Interviewer: What is the target?

Designer: A hemolysin activation protein from Enterobacterales, possibly just one domain of it.

Interviewer: The target sequence is: MKTKQQWLFQLRKCGTLATLETVAERIEKRLTAEERPTFWLATDHRRAEITMKKLYDTVPANVWRYVK

The starting design, a 91-residue minibinder, is: MDEEEIPDEVMEEFERELEDFILYLIDYLLEKGKFTPKAIKIIAKLLSIYLLMRKDREFFKRNFDKFLDYEDDLFDQLFEIIGYDEEDEED

The two are predicted to dock like this:
Amino acid sequence: MKTKQQWLFQLRKCGTLATLETVAERIEKRLTAEERPTFWLATDHRRAEITMKKLYDTVPANVWRYVK
Amino acid sequence: MDEEEIPDEVMEEFERELEDFILYLIDYLLEKGKFTPKAIKIIAKLLSIYLLMRKDREFFKRNFDKFLDYEDDLFDQLFEIIGYDEEDEED
Repeated sequence: MKTKQQWLFQLRKCGTLATLETVAERIEKRLTAEERPTFWLATDHRRAEITMKKLYDTVPANVWRYVK
Repeated sequence: MDEEEIPDEVMEEFERELEDFILYLIDYLLEKGKFTPKAIKIIAKLLSIYLLMRKDREFFKRNFDKFLDYEDDLFDQLFEIIGYDEEDEED
């Protein structure tokens, strides 16, 4: 079972929201119910990074208001 | 007709992003002191997938899920080089 950081490392290949959503949709379909919450956290983290055009170790709380 | 085909516009974005990602991986491994012959071989395999995407976009689109699986395996191998020695990076 992958950690959030492992999923985030893979998702960093996606540099736009369109590529991220495409990859995330395909990966999510293949995950178990137990794996999905961790993957969703990584996907949200990467979405924030693309939106703000900055890499984060931990996404600041105030950033989430700008992320869909 | 495939209902789940990836739009060409999205494929073009992937194609533009991949060189930047390969450079990111190289920089990351160099910073970690993990740019080893084994890591280089894994990156070369990732690059091969990405070059196939450019050469034969339709073949890549048709087999996208299979390429995601192969890529996932390559990332697992790469992470064994990086994350296994530094398990605390999960923080």

Where is the site?

Designer: Mostly on the target's helices. It includes F9 and V23, a threonine patch of T16, T19 and T22, and the basic K2, R12, K13, R26 and R30. The binder faces it with helices 1 and 3. All structures and effects here come from computation, not experiment.

Interviewer: Substitutions are numbered on the binder, and each candidate is compared with the current lead, initially the starting design. What about E90→A, at a loop residue with no steady target contact?

Designer: It is predicted to be neutral. Alanine makes no lasting contact either.

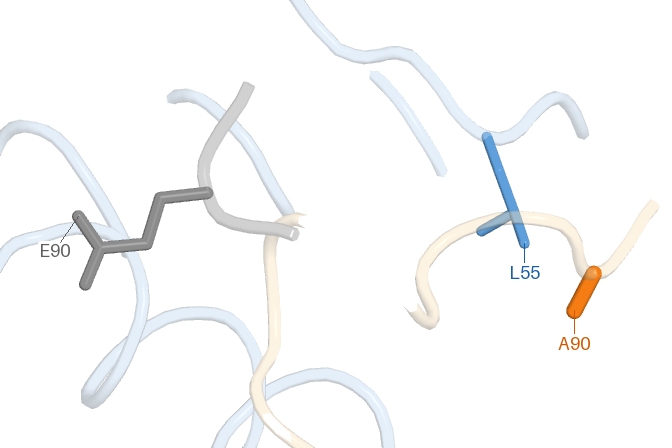
E90→A with target L55; close-ups show the old side chain in gray, the new in orange and target residues in blue. Each close-up shows one of several predicted models, with close polar atoms joined by dashes; a bond that most other predictions lack is treated as absent in the text.

Interviewer: And E89→K, next door and equally unengaged?

Designer: Also neutral in the calculation. The lysine finds no partner, so charge here probably matters little.

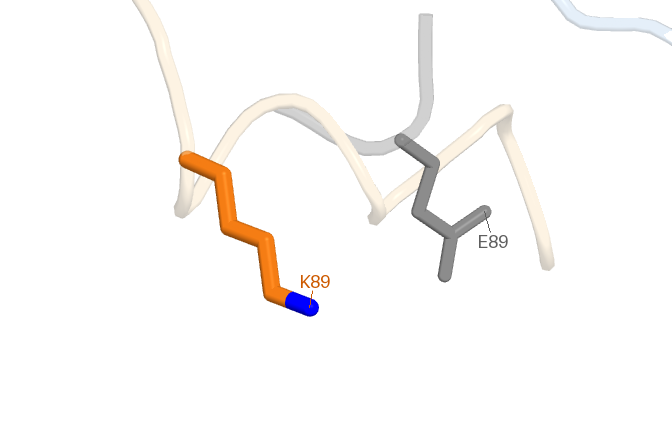
E89→K, with no target residue near enough to draw.

Interviewer: Take E17→R + Y50→R + D69→P. E17 hydrogen-bonds to the target's G15 backbone, T16 and T19, Y50 grazes its K13, and D69 forms a salt bridge with its R30.

Designer: The calculation strongly disfavors this, and gives no reliable pose. Arginine cannot replace glutamate as a hydrogen-bond acceptor, added positive charge faces a basic site, and proline disrupts helices. Any could be responsible.

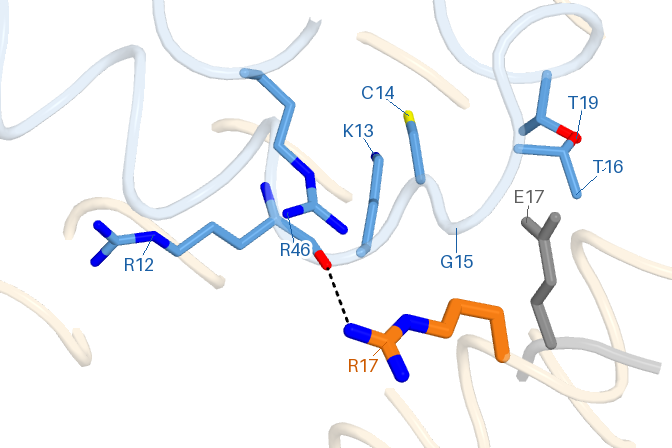
E17→R near target G15, T16 and T19.

Interviewer: What of I82→M, where the isoleucine rests against target F9?

Designer: The predicted effect is neutral. Methionine also reaches F9, so either hydrophobic shape seems to serve.

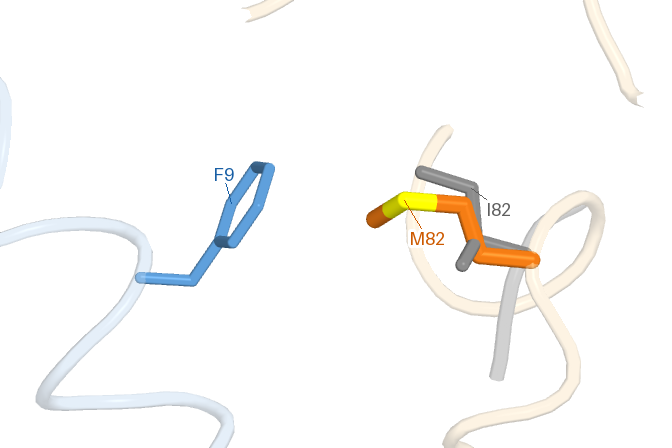
I82→M beside target F9.

Interviewer: Consider F14→V + E71→V + I82→V. On the target, F14 lies against T19 and V23, E71 pairs with K13, and I82 touches F9.

Designer: This is predicted to be highly deleterious, leaving the binder's placement uncertain. The valines shrink hydrophobic side chains and remove a salt bridge, but those costs cannot be separated.

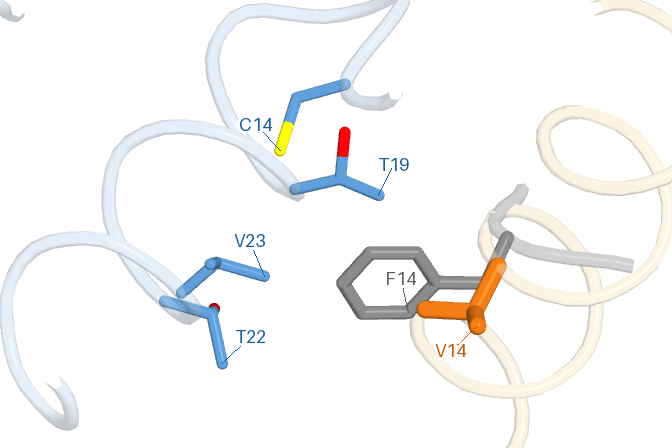
F14→V near target T19, T22 and V23.

Interviewer: How about V10→A? The valine sits against target T19 and T22.

Designer: It is disfavored by the calculation. Alanine keeps no steady contact, probably being too short to reach the threonines.

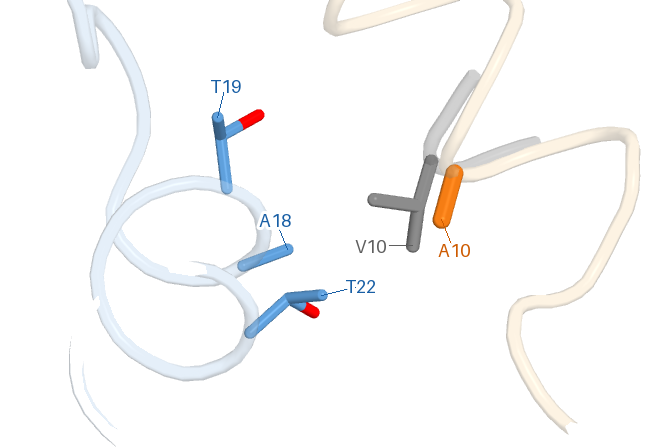
V10→A near target A18, T19 and T22.

Interviewer: And V10→M + D27→S + T36→I? Only V10 has steady contacts, with those same threonines.

Designer: This is predicted to be beneficial and becomes the current lead. M10 touches target A18 and T19, while S27 and I36 stay unengaged, and some packing elsewhere is lost. Methionine's reach is a plausible explanation, consistent with the alanine result, though no substitution here is isolated.

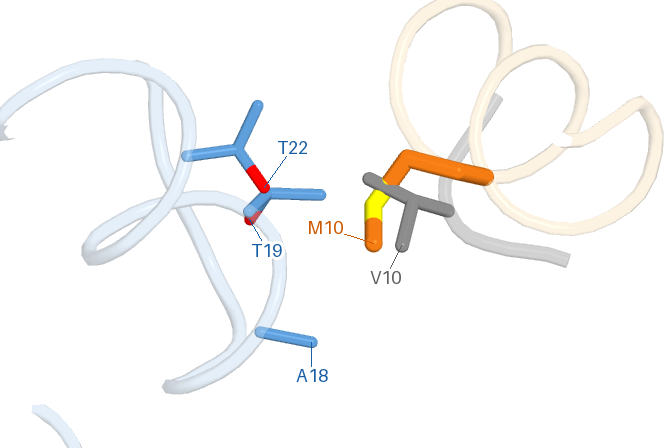
V10→M beside target A18, T19 and T22.

Interviewer: Now E17→Y + F21→Y + F75→S. E17 hydrogen-bonds around the target's G15–T16 loop, F21 lies along its R12 and K13, and F75 covers its F9, Q10 and K13.

Designer: The candidate is heavily disfavored, with no dependable pose computed. Losing the carboxylate at 17 or the ring at 75 could explain that, but this result cannot single out a substitution.

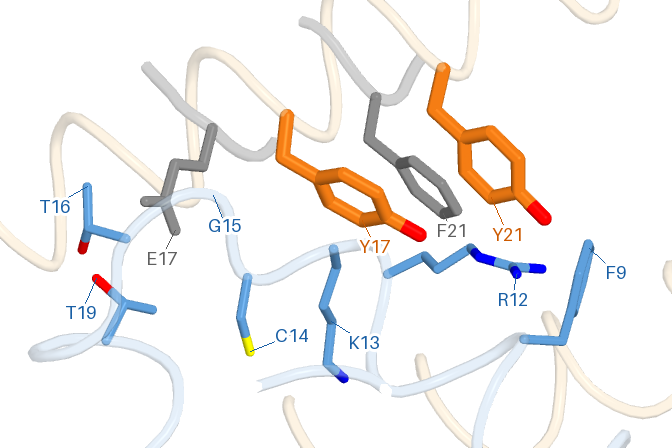
E17→Y and F21→Y near target F9, R12, K13, G15, T16 and T19.

Interviewer: What about E5→A + I6→R + D65→V? E5 and I6 just brush target R26, and D65 forms a salt bridge with it.

Designer: The prediction is strongly deleterious, and the pose is unresolved. Removing acids and adding an arginine near R26 probably spoils the charge match.

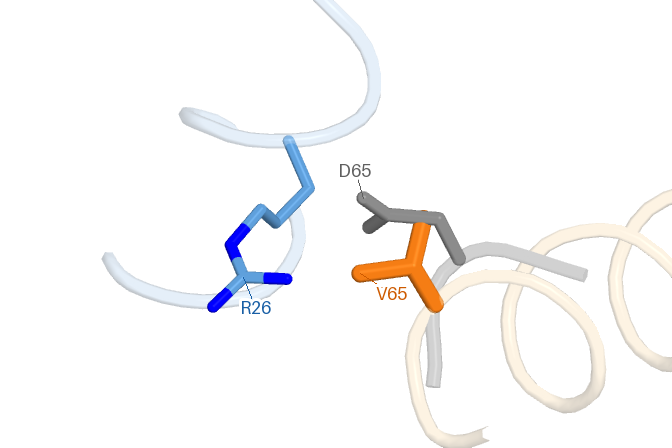
D65→V near target R26, laid onto the earlier design's pose.

Interviewer: And L68→K? The leucine only lightly touches target K13, V23, R26, I27 and R30.

Designer: The calculation disfavors it sharply and cannot place the binder with confidence. Lysine would likely put a charge beside hydrophobic V23 and I27, with positive residues around it. Light contact does not mean a position is free to vary.

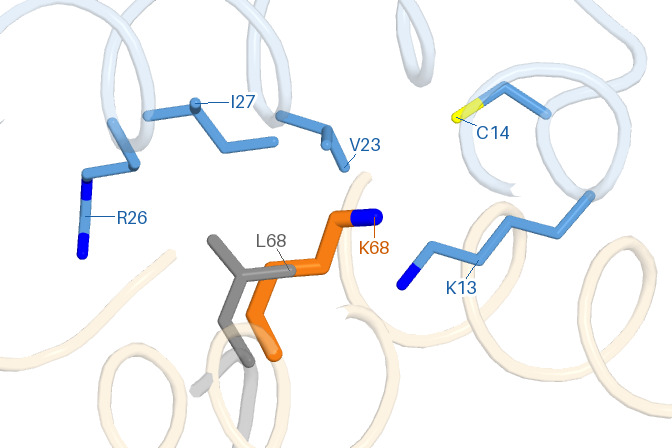
L68→K near target K13, V23, R26 and I27, laid onto the earlier design's pose.

Interviewer: What does F21→Y do alone, at the ring lying along target R12 and K13?

Designer: It is favored by the calculation and joins the current lead. Tyrosine keeps that packing and adds a hydrogen bond to the backbone of target F9, the likely gain, although binder M10 loses touch with T19. This suggests the earlier candidate containing Y21 suffered from E17→Y, F75→S or both.

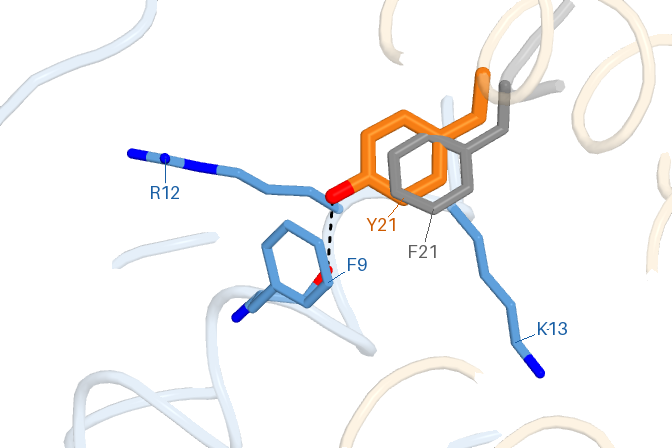
F21→Y beside target F9, R12 and K13.

Interviewer: Take Y21→L + L78→D + F79→I. Y21 makes the contacts just described, L78 touches target F9, and F79 spans its Q5, Q6 and F9.

Designer: A large deleterious effect is predicted, with no trustworthy pose. The set removes aromatic rings and Y21's hydroxyl and puts a charge by F9, so it probably undoes that hydrophobic cluster.

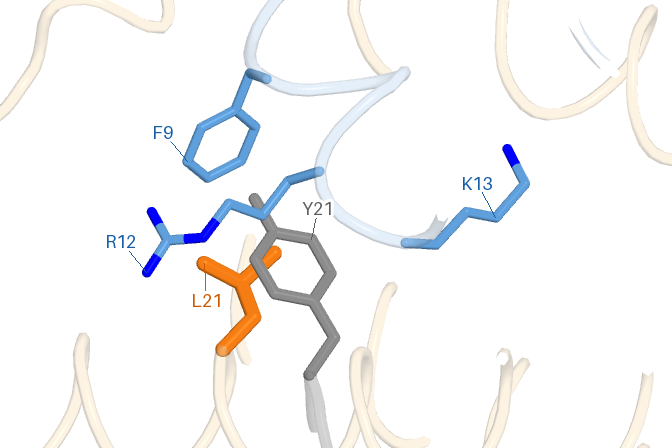
Y21→L near target F9, R12 and K13.

Interviewer: And E3→R + I6→M + Y21→L? Along with the tyrosine, this replaces loop residues that skim target R26.

Designer: It is strongly disfavored, and the modelled placement is again unreliable. Sharing Y21→L with the previous candidate makes that substitution a suspect, but R3 might also repel R26.

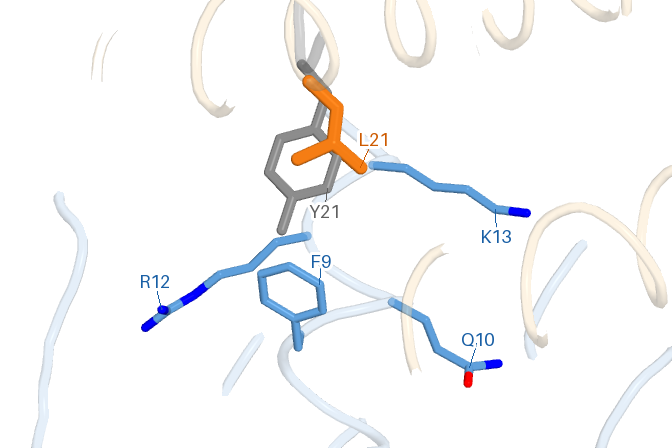
Y21→L near target F9, Q10, R12 and K13, laid onto the earlier design's pose.

Interviewer: What about D20→E, in helix 1 but without a steady target contact?

Designer: That comes out neutral in the prediction. Glutamate keeps the charge and gains no partner.

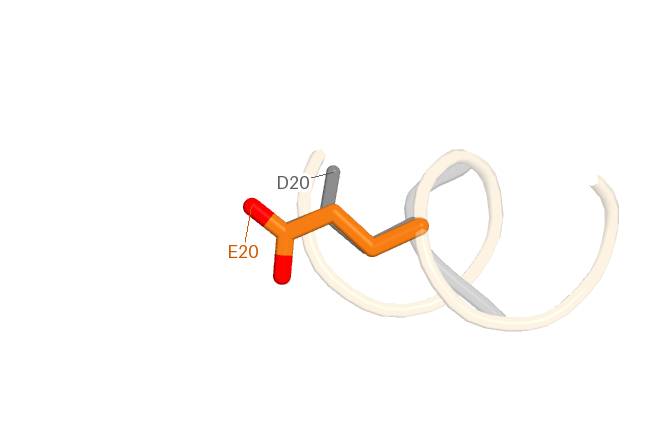
D20→E, with no target residue near enough to draw.

Interviewer: Consider E13→Q + L29→I + F60→T. E13 hydrogen-bonds to target T16 and touches T19; the others have no lasting contact.

Designer: Together they are predicted to be neutral, so the current lead stays. Q13 keeps T19 but loses the hydrogen bond, and I29 and T60 remain unengaged. Binder Y84 picks up target F9 and R12, so either the lost bond matters little or gains offset it.

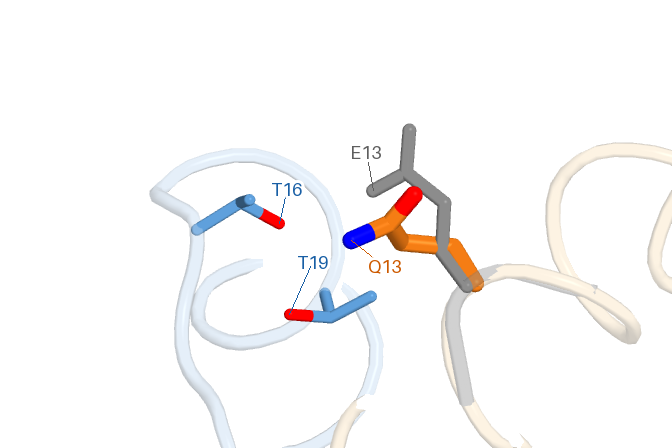
E13→Q beside target T16 and T19.

Interviewer: And E13→S + L18→Q + L78→Q? E13 meets target T16 and T19, L78 meets F9, and L18 has no steady partner there.

Designer: The calculation disfavors this candidate. S13 hardly reaches T19, Q78 lets go of F9, and Q18 makes no steady contact. Lost packing is a likely cause, though replacing L18 could also unsettle the binder's fold.

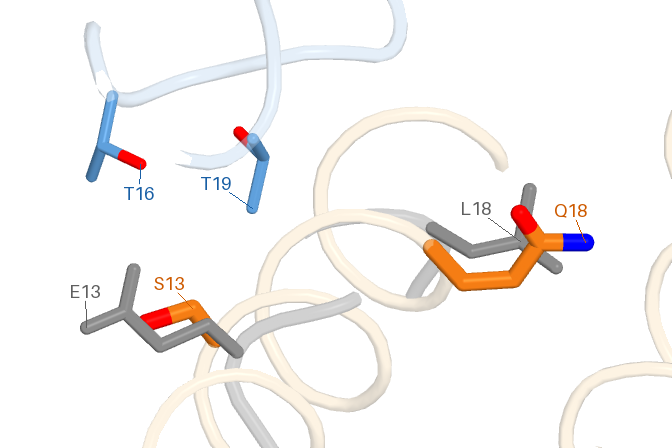
E13→S and L18→Q, with target T16 and T19.

Interviewer: What about F75→I, at the ring covering target F9, Q10 and K13?

Designer: It is predicted to be deleterious. Isoleucine keeps F9 and Q10 but loses K13, and new polar contacts from binder D72 and D76 do not compensate. The broad ring probably covers this surface better.

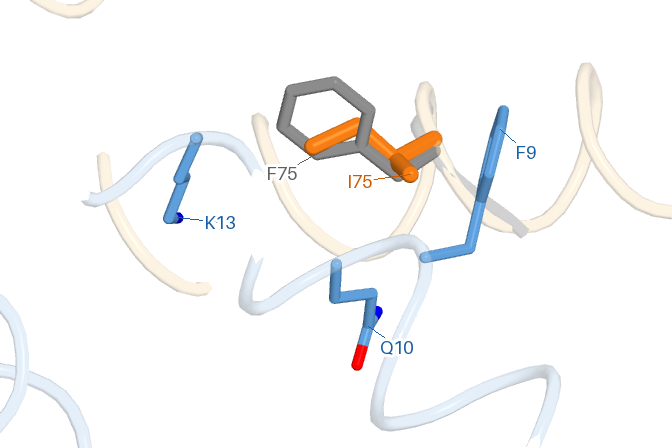
F75→I beside target F9, Q10 and K13.

Interviewer: Which design is best overall?

Designer: The one carrying V10→M + F21→Y + D27→S + T36→I. The calculation favors it strongly over the start, with a confidently predicted interface.

Its sequence is: MDEEEIPDEMMEEFERELEDYILYLISYLLEKGKFIPKAIKIIAKLLSIYLLMRKDREFFKRNFDKFLDYEDDLFDQLFEIIGYDEEDEED

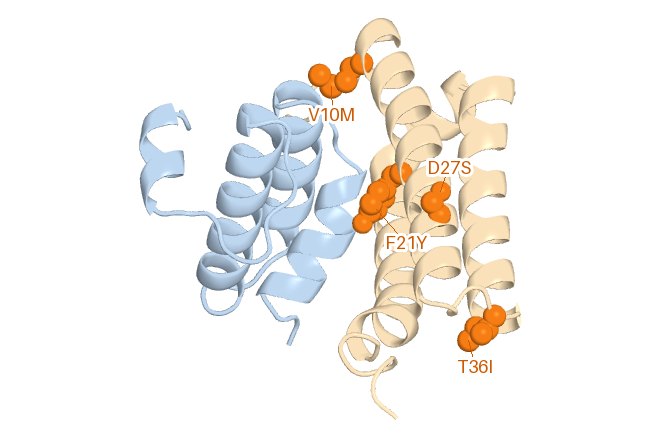
The final complex, with the target pale blue, the binder pale orange and side chains that differ from the start as orange spheres.

Interviewer: So what does this target want from a binder?

Designer: The predictions favor hydrophobic side chains around target F9, supplied by binder L25, F75, L78, F79 and I82, with phenylalanine preferred to isoleucine at 75. At 21 they favor tyrosine, which packs and also hydrogen-bonds to the target's backbone. Along the threonine patch, the best model uses M10 and F14 for packing and E17 for hydrogen bonds, with L68 against target V23.

Binder acids meet the target's basic residues: D65 with R26, D69 with R30, E71 with K13 and D76 with K2. Support for individual acids, and for F14, is less direct, since they are changed only in combinations or not at all.

The predictions argue against alanine at 10, lysine at 68, and combinations that strip aromatic rings or bring positive charge to this basic site. Changes at uninvolved positions such as 20, 89 and 90 are expected to do little.